# Side-chain requirements for a minibinder against a Klebsiella glycosyltransferase

A hydrophobic protein surface bordered by polar groups poses a double problem: a binder must cover the nonpolar side chains closely without depriving nearby hydrogen-bond donors and acceptors of partners. The site studied here, on a glycosyltransferase family 2 protein from Klebsiella, was of this kind, with aromatic and aliphatic residues on helices and strands beside a polar loop. All structures and binding effects described are computational predictions that await experimental testing.

Target sequence: MSVSIIIPVYNVSSYLEEAINSVLEQISKNDEIIIVNDGSTDDSGEKIDCLYSNHPNVIIIHTTNYGLGGARNNGLKHATKEFVYYFDSDDILSPGLIESFYGFVE

Starting 94-residue minibinder: MMFFHADPTPDGRTTPVLIMRKDIVLDYFGDDDVSILLDALDDGNWREVDLPNAKDRDGEPVPAIARVEPDDDGRGRLTLEVYDPDTDSFVPAD

Predicted complex (target, then binder):
Amino acid sequence: MSVSIIIPVYNVSSYLEEAINSVLEQISKNDEIIIVNDGSTDDSGEKIDCLYSNHPNVIIIHTTNYGLGGARNNGLKHATKEFVYYFDSDDILSPGLIESFYGFVE
Amino acid sequence: MMFFHADPTPDGRTTPVLIMRKDIVLDYFGDDDVSILLDALDDGNWREVDLPNAKDRDGEPVPAIARVEPDDDGRGRLTLEVYDPDTDSFVPAD
């Protein structure tokens, strides 16, 4: 079982590293993170590329601004895993949550 | 099958976590329905959520409801139900 975590990003340079790292700490090697930079006007897009472009489980999508719903839709188009999880870039993922999901579906 | 988990926040609210089968989202959720569901769950309206843009597998618009049935530990199964005009009732999407 595997999850595509869709993370919309728009002008969240101050929050994105802590948020995305909290997800990266929990995913398995079969999971993927899809970061959708929705046309940020701050340095969010550059920060994402700098921090995550070489990570094997991260897919980075840069688009013009479509709004939160559009960013989620764009992420869904690139999702390759069995499940989708829409994660906000200003949140912190509680420890053990993805593991709990895998236990639930077993 | 869809997974719902309500997780407590430091300010005492419960932050919903929603993990859904990709094929269910692709087959039945219309534009903006994911955002409508997430907003409703974040606001605490997580037992029944109307999805106004839902479609059936033929691509035709259909009234649909996401229902959450929590288990004993506050986790739950979220199911999608779609309106069936023949029975005048909501039936599980499959």

In the starting model, binder Phe3, His5, Val17 and Ile19 covered a patch formed by target Phe83, Tyr85, Leu97, Phe101 and Phe104. Binder Met20 and Lys22 paired their backbones with target Val84 and Glu82, respectively, while the binder's first two helices met target Arg72, Leu76 and Tyr86. Every substitution below was made in the binder, and each mutant was compared with the incumbent, the best design up to that point.

## 1. Phe3Leu/His5Tyr/Met20Arg

With Phe3Leu/His5Tyr/Met20Arg, predicted binding deteriorated sharply, and no reliable complex emerged. Binder Phe3 had rested on target Phe101 and Phe104, His5 on target Leu97, and Met20 on target Tyr86. Losing an aromatic ring or placing a charge beside the paired backbones could have been costly, but these effects were not separable.

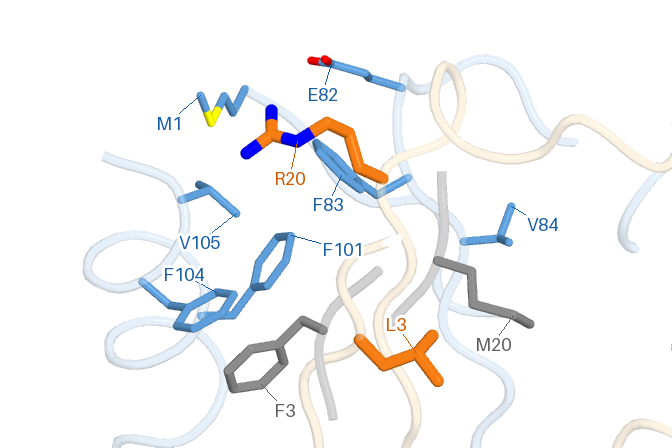
Met20Arg and Phe3Leu laid onto the earlier pose near target Phe83, Val84, Phe101 and Phe104, with old side chains gray, new ones orange and target residues blue. Each close-up shows one of several predicted models, with close polar atoms joined by dashes; the description keeps to bonds found in a majority of the models.

## 2. Asp7Glu/Arg21Ile/Leu26Gln

The Asp7Glu/Arg21Ile/Leu26Gln mutant was comparable to the incumbent in predicted binding. Binder residue 7 exchanged a hydrogen bond to target Ser94 for packing on Leu97, and Ile21 touched target Phe83 as arginine had. Binder Gln26 stayed against target Leu76 and added a bond to its backbone, while binder Lys22 lost its bonds to target Ala79 and Lys81. Gains and losses may have cancelled.

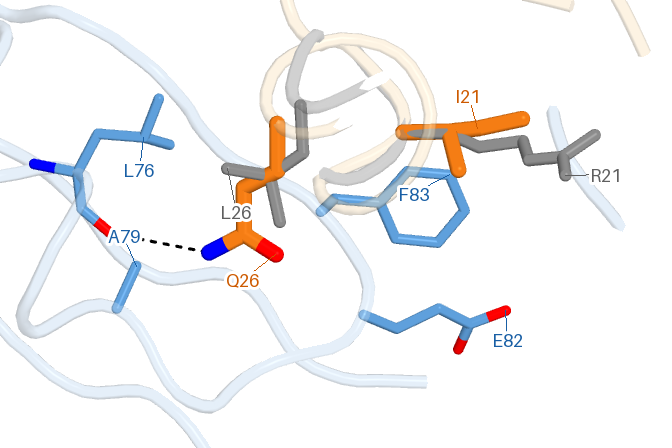
Arg21Ile and Leu26Gln with target Leu76, Ala79, Glu82 and Phe83.

## 3. His5Trp/Asp7Asn/Ile19Met

For His5Trp/Asp7Asn/Ile19Met, the modelled interface bound about as well as before. Binder Trp5 reached beyond target Leu97 to Ser100, Phe101 and Phe104, and Asn7 added bonds to the backbone of target Ile92 and Ser94. Binder Met19, still nonpolar, kept target Tyr85 and Phe101 but traded Phe83 for Val3. Binder Arg75 lost its bond to target Ser100, and the broader coverage brought no net benefit.

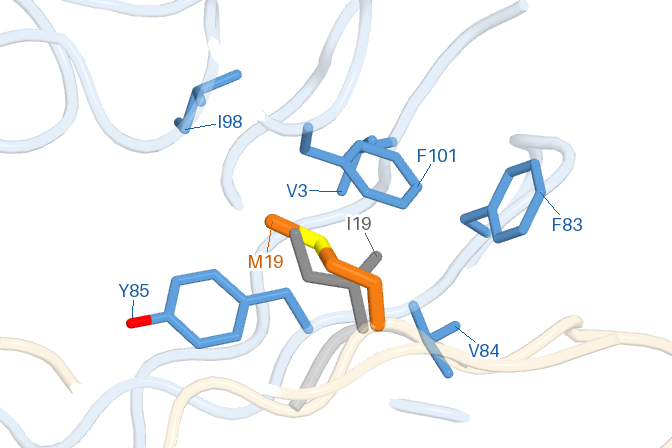
Ile19Met among target Val3, Phe83, Tyr85 and Phe101.

## 4. Met20Phe/Leu26Phe/Leu38Phe

Predicted affinity was severely compromised by Met20Phe/Leu26Phe/Leu38Phe, which yielded no dependable pose. Binder Met20 and Leu38 had shared target Tyr86, and Leu26 had covered target Leu76. The replacements were all hydrophobic, so the bulk and rigidity of the rings were a plausible difficulty.

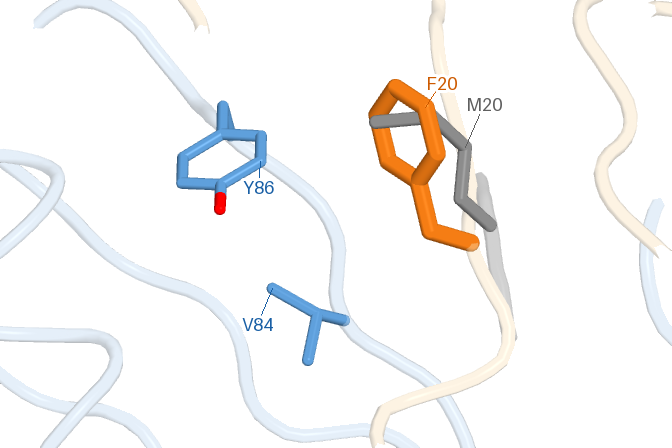
Met20Phe with target Val84 and Tyr86.

## 5. Phe3Ile/Ile19His/Val34Phe

Phe3Ile/Ile19His/Val34Phe was expected to bind far more weakly and could not be placed with confidence. Binder Ile19 had sat among target Phe83, Tyr85 and Phe101, surroundings that probably suited a polar imidazole poorly. Removing the ring at binder position 3, or enlarging Val34 against target Tyr86, may also have contributed.

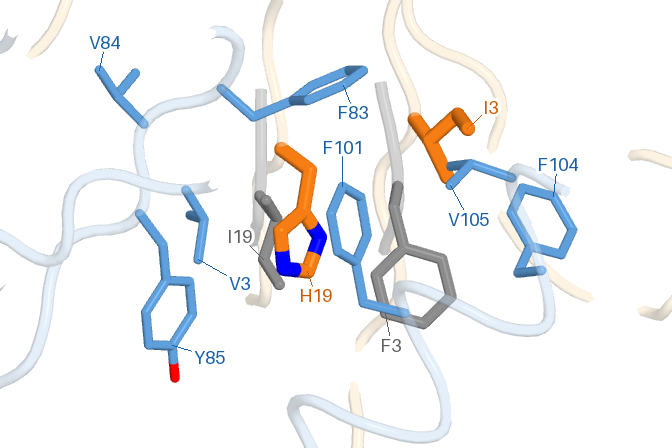
Ile19His and Phe3Ile with target Phe83, Tyr85, Phe101 and Phe104.

## 6. Lys22Glu/Leu38Gln/Asp71Asn

The Lys22Glu/Leu38Gln/Asp71Asn mutant was a much weaker predicted binder than the incumbent, with no trustworthy pose. Binder Lys22 had hydrogen-bonded to the backbone of target Ala79 and Lys81, where a carboxylate would probably face repulsion from carbonyl oxygens. Binder Gln38 made a nonpolar contact with target Tyr86 polar, whereas Asp71 had only grazed target Phe104.

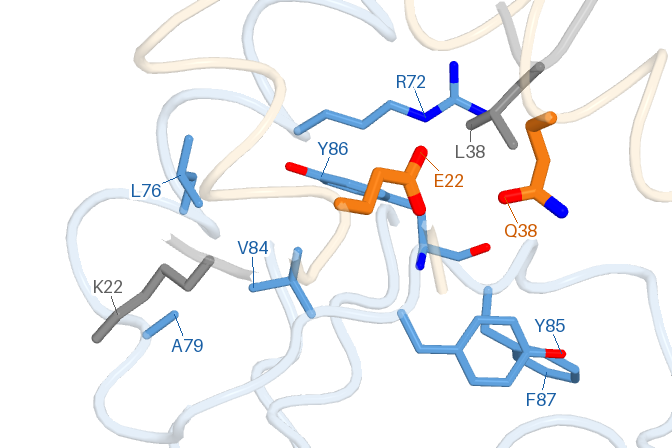
Lys22Glu and Leu38Gln laid onto the earlier pose, with target Arg72, Ala79, Val84 and Tyr86.

## 7. His5Leu/Lys22Ala/Val34Ile

For His5Leu/Lys22Ala/Val34Ile, computed binding was essentially unchanged. Binder residue 5 moved from target Leu97 to Phe101, and Ile34 preserved the contact with target Tyr86. Binder Ala22 gave up the lysine's side-chain hydrogen bonds but retained backbone pairing with target Glu82. A positive charge there was evidently dispensable, although new packing by binder Phe3 and Asp7 may have compensated.

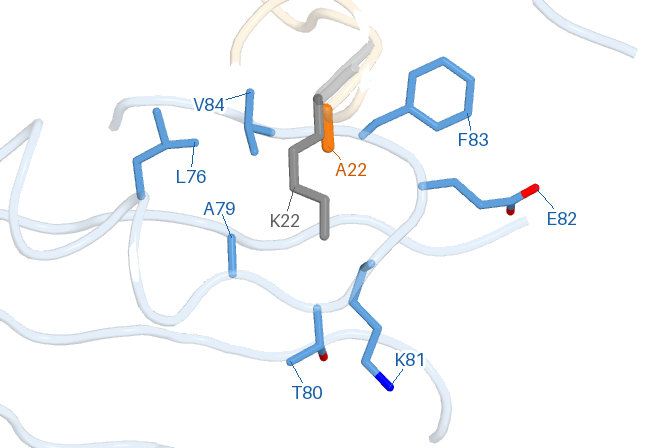
Lys22Ala beside target Ala79, Lys81, Glu82 and Phe83.

## 8. Phe3Leu/Leu18Gln/Val34Thr

Predicted affinity fell steeply with Phe3Leu/Leu18Gln/Val34Thr, and the binder found no convincing placement. The ring against target Phe101 and Phe104 was again removed, and binder Thr34 introduced a hydroxyl where valine had met target Tyr86. Binder Leu18 had scarcely touched the target, so any effect of glutamine may have been on the binder's own fold.

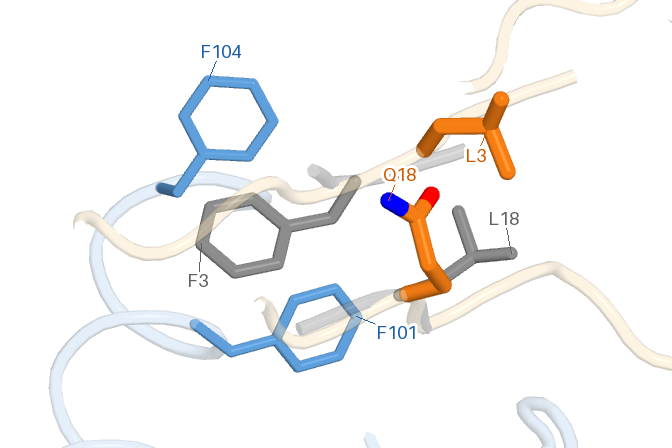
Leu18Gln and Phe3Leu, with target Phe101 and Phe104.

## 9. Phe3Trp/Arg21Ala/Arg75Gln

Predicted binding held steady with Phe3Trp/Arg21Ala/Arg75Gln. Binder Trp3 kept target Phe101 and Phe104 and took over Leu97 from binder His5, consistent with an aromatic ring suiting this pose. Binder Ala21 still reached target Phe83, while Gln75 made no persistent contact. Neither arginine, nor the bond to target Ser100, appeared essential.

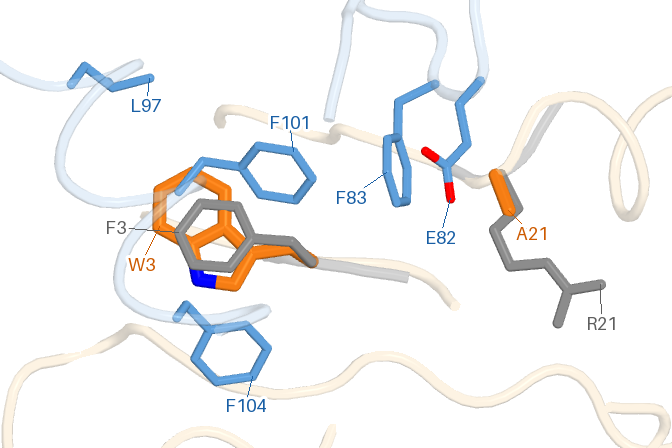
Phe3Trp and Arg21Ala with target Phe83, Leu97, Phe101 and Phe104.

## 10. Ile19Trp/Lys22Phe/Val25Met

The Ile19Trp/Lys22Phe/Val25Met mutant fell far below the incumbent in predicted binding and lacked a credible pose. It added bulk at the target's aromatic patch, at its loop around Ala79 and against its Leu76, while removing a hydrogen-bond donor. Crowding was a reasonable explanation, though no single position could be blamed.

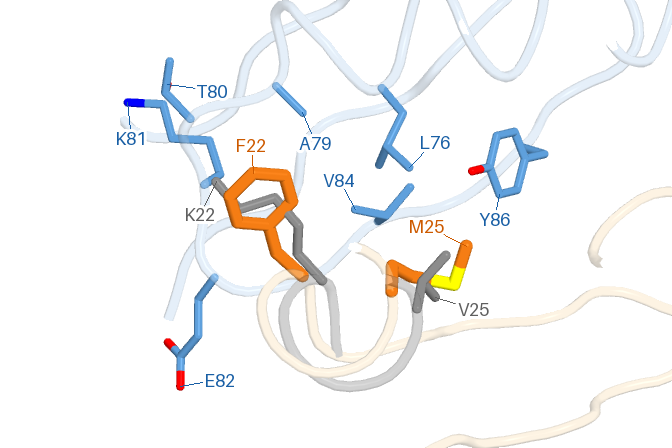
Lys22Phe and Val25Met with target Leu76, Ala79, Lys81 and Val84.

## 11. His5Trp/Ile19Tyr/Arg75His

For His5Trp/Ile19Tyr/Arg75His, the interface was predicted to bind worse. Binder Trp5 and His75 had no lasting target contacts, and Tyr19 lay against target Val3, Tyr85 and Phe101 but no longer Phe83. Mutant 3 had tolerated Trp5 and the lost bond to target Ser100, which cast suspicion on the rigid tyrosine without isolating it.

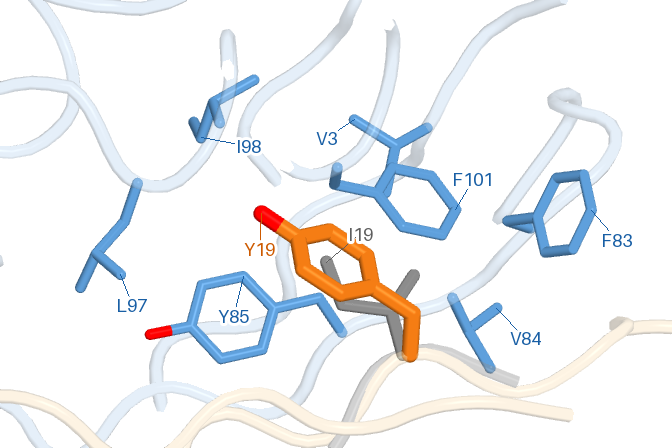
Ile19Tyr among target Val3, Phe83, Tyr85 and Phe101.

## 12. Asp7Arg/Arg21Pro/Leu26Ala

Asp7Arg/Arg21Pro/Leu26Ala left predicted affinity largely unaltered. Binder Arg7 lost the bond to target Ser94, Ala26 only brushed target Leu76, and Pro21 maintained contact with target Phe83. Tolerance of a charge reversal, a proline and a truncation suggested that these side chains contributed little.

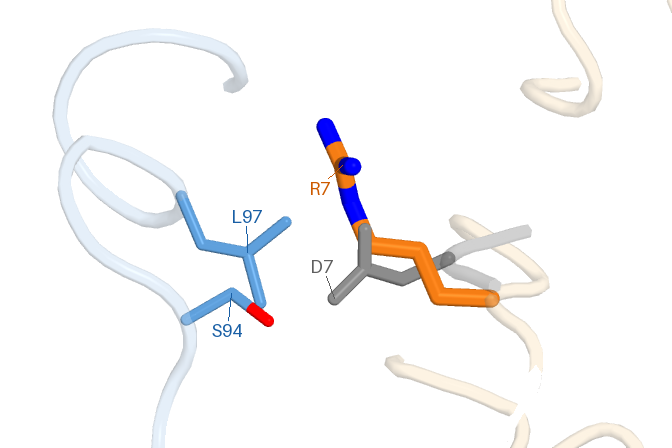
Asp7Arg near target Ser94 and Leu97.

## 13. Ile19Tyr/Lys22Gln/Leu38Asp

With Ile19Tyr/Lys22Gln/Leu38Asp, computed binding deteriorated greatly, leaving no well-defined complex. Binder Tyr19 had already appeared in a weaker mutant, and Gln22 offered the target loop a shorter, neutral donor. Binder Asp38 replaced the leucine on target Tyr86 with a carboxylate, which would be expensive to shield from water.

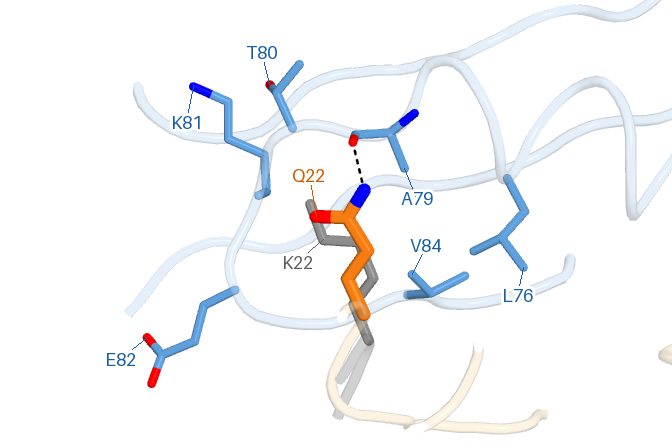
Lys22Gln with target Ala79, Thr80, Lys81 and Glu82.

## 14. Val17Pro/Lys22Arg/Arg75Ile

The Val17Pro/Lys22Arg/Arg75Ile mutant was a stronger predicted binder and became the incumbent, so all three substitutions were carried forward. Binder Pro17 retained target Tyr85 and Leu97. Binder Arg22 kept the lysine's hydrogen bonds and added packing on target Thr80 and Lys81, as might be expected of a long side chain ending in a broad, flat donor group. Binder Ile75 replaced the bond to target Ser100 with packing on Ser100 and Phe101.

The pose also shifted: binder Phe3 left target Phe101 and Phe104, and His5 left target Leu97. Isoleucine may have supplied alternative nonpolar cover for this helix, but the gain belonged to the combination.

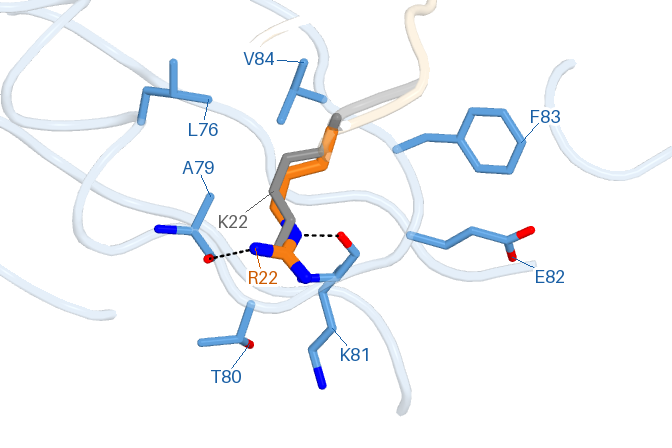
Lys22Arg with target Ala79, Thr80, Lys81, Glu82 and Val84.

## 15. Met2Phe/Ser35Thr/Ser89Thr

For Met2Phe/Ser35Thr/Ser89Thr, modelled binding matched that of the new incumbent, which was retained. Binder positions 2 and 89 made no stable target contact before or after. Binder Thr35 preserved the serine's hydroxyl and its bond to target Arg72, although binder Leu38 lost contact with that arginine.

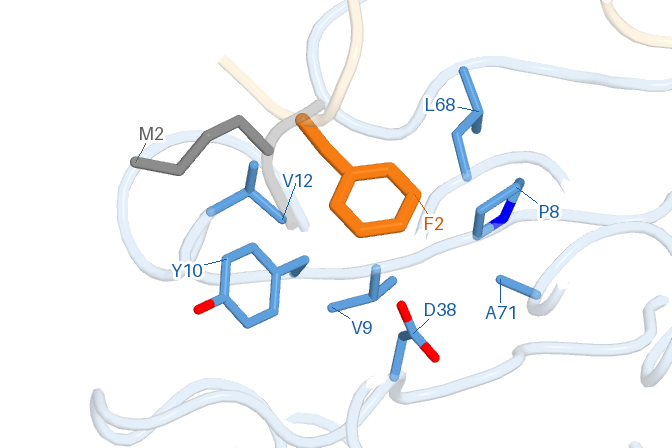
Met2Phe, with target residues including Pro8, Val9, Tyr10 and Leu68.

## 16. Phe4Glu/Tyr28Arg/Ser35Thr

Predicted affinity improved with Phe4Glu/Tyr28Arg/Ser35Thr, and this mutant replaced the incumbent. Binder Thr35 again bonded to target Arg72, and the backbone of binder Asp31 gained a hydrogen bond to target Asn73. Binder positions 4 and 28 had no steady target contact in either form. Since Ser35Thr had brought no gain in mutant 15, the new charged residues may have acted indirectly; their contacts did not explain the result.

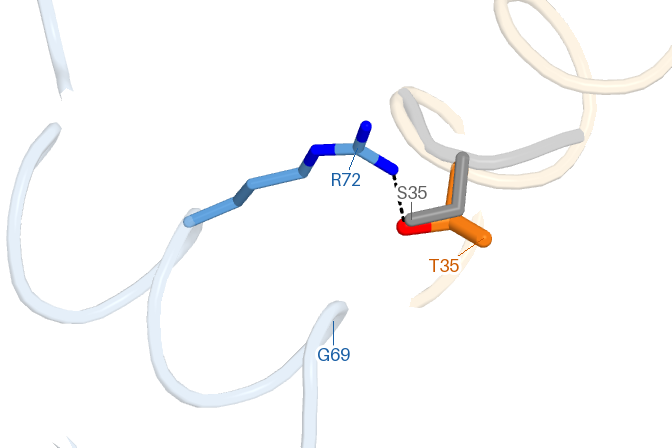
Ser35Thr with target Gly69 and Arg72.

## 17. Leu26Ile/Leu38Ile/Asp71His

Leu26Ile/Leu38Ile/Asp71His weakened predicted binding and was not kept. Binder Ile26 still met target Leu76, Ile38 still met target Arg72 and Tyr86, and His71 now packed on target Phe104. These contacts did not account for the decline. One possibility was that β-branched isoleucine, less favorable in helices than leucine, disturbed the binder's local geometry.

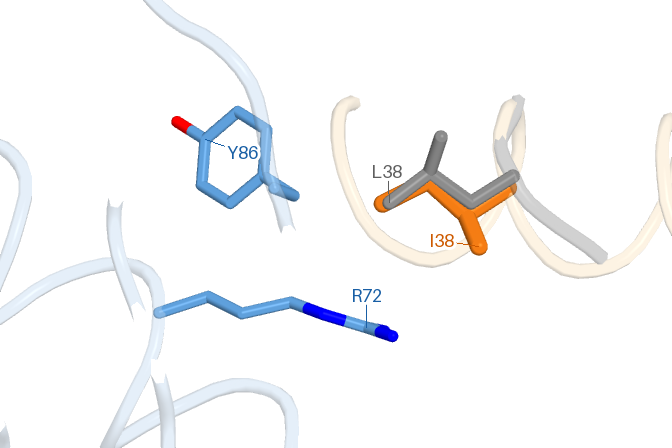
Leu38Ile with target Arg72 and Tyr86.

## The resulting design and the preferences of the site

The best design was mutant 16, carrying Phe4Glu/Val17Pro/Lys22Arg/Tyr28Arg/Ser35Thr/Arg75Ile. It was predicted to bind far better than the starting design, through a confidently modelled interface.

Final sequence: MMFEHADPTPDGRTTPPLIMRRDIVLDRFGDDDVTILLDALDDGNWREVDLPNAKDRDGEPVPAIARVEPDDDGIGRLTLEVYDPDTDSFVPAD

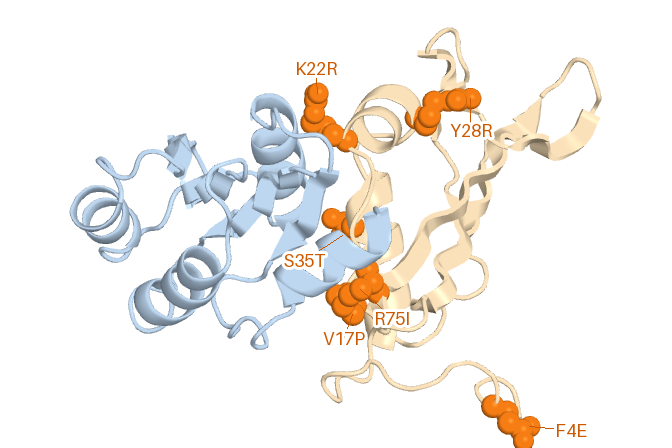
The whole final complex, with the target pale blue, the binder pale orange and side chains that differ from the start as orange spheres.

The predictions favored aliphatic cover for the target's aromatic surface. Binder Ile19 lay against target Val3, Phe83, Phe101 and Phe104, flanked by Pro17 on target Tyr85 and Leu97 and by Ile75 on target Ser100, Phe101 and Phe104. Binder Met20, Val34 and Leu38 gathered around target Tyr86, and Val25 and Leu26 covered target Leu76. Methionine was tolerated at binder position 19 and isoleucine at 34.

At the polar border, the models favored backbone pairing of binder residues 20 and 22 with target Val84 and Glu82, an arginine at 22 reaching the backbone of target Lys81, and a small hydroxyl side chain at 35 for target Arg72. Binder positions 7 and 21 accepted varied chemistry, and an aromatic residue at 3 appeared useful in the original pose but left the interface after the shift.

Because substitutions were always combined, the warnings remain inferences. The predictions argued against rings at binder positions 19, 20, 22, 34 and 38, against an acid at 22, and against polar replacements for the residues around target Tyr86, where position 38 was best left as leucine.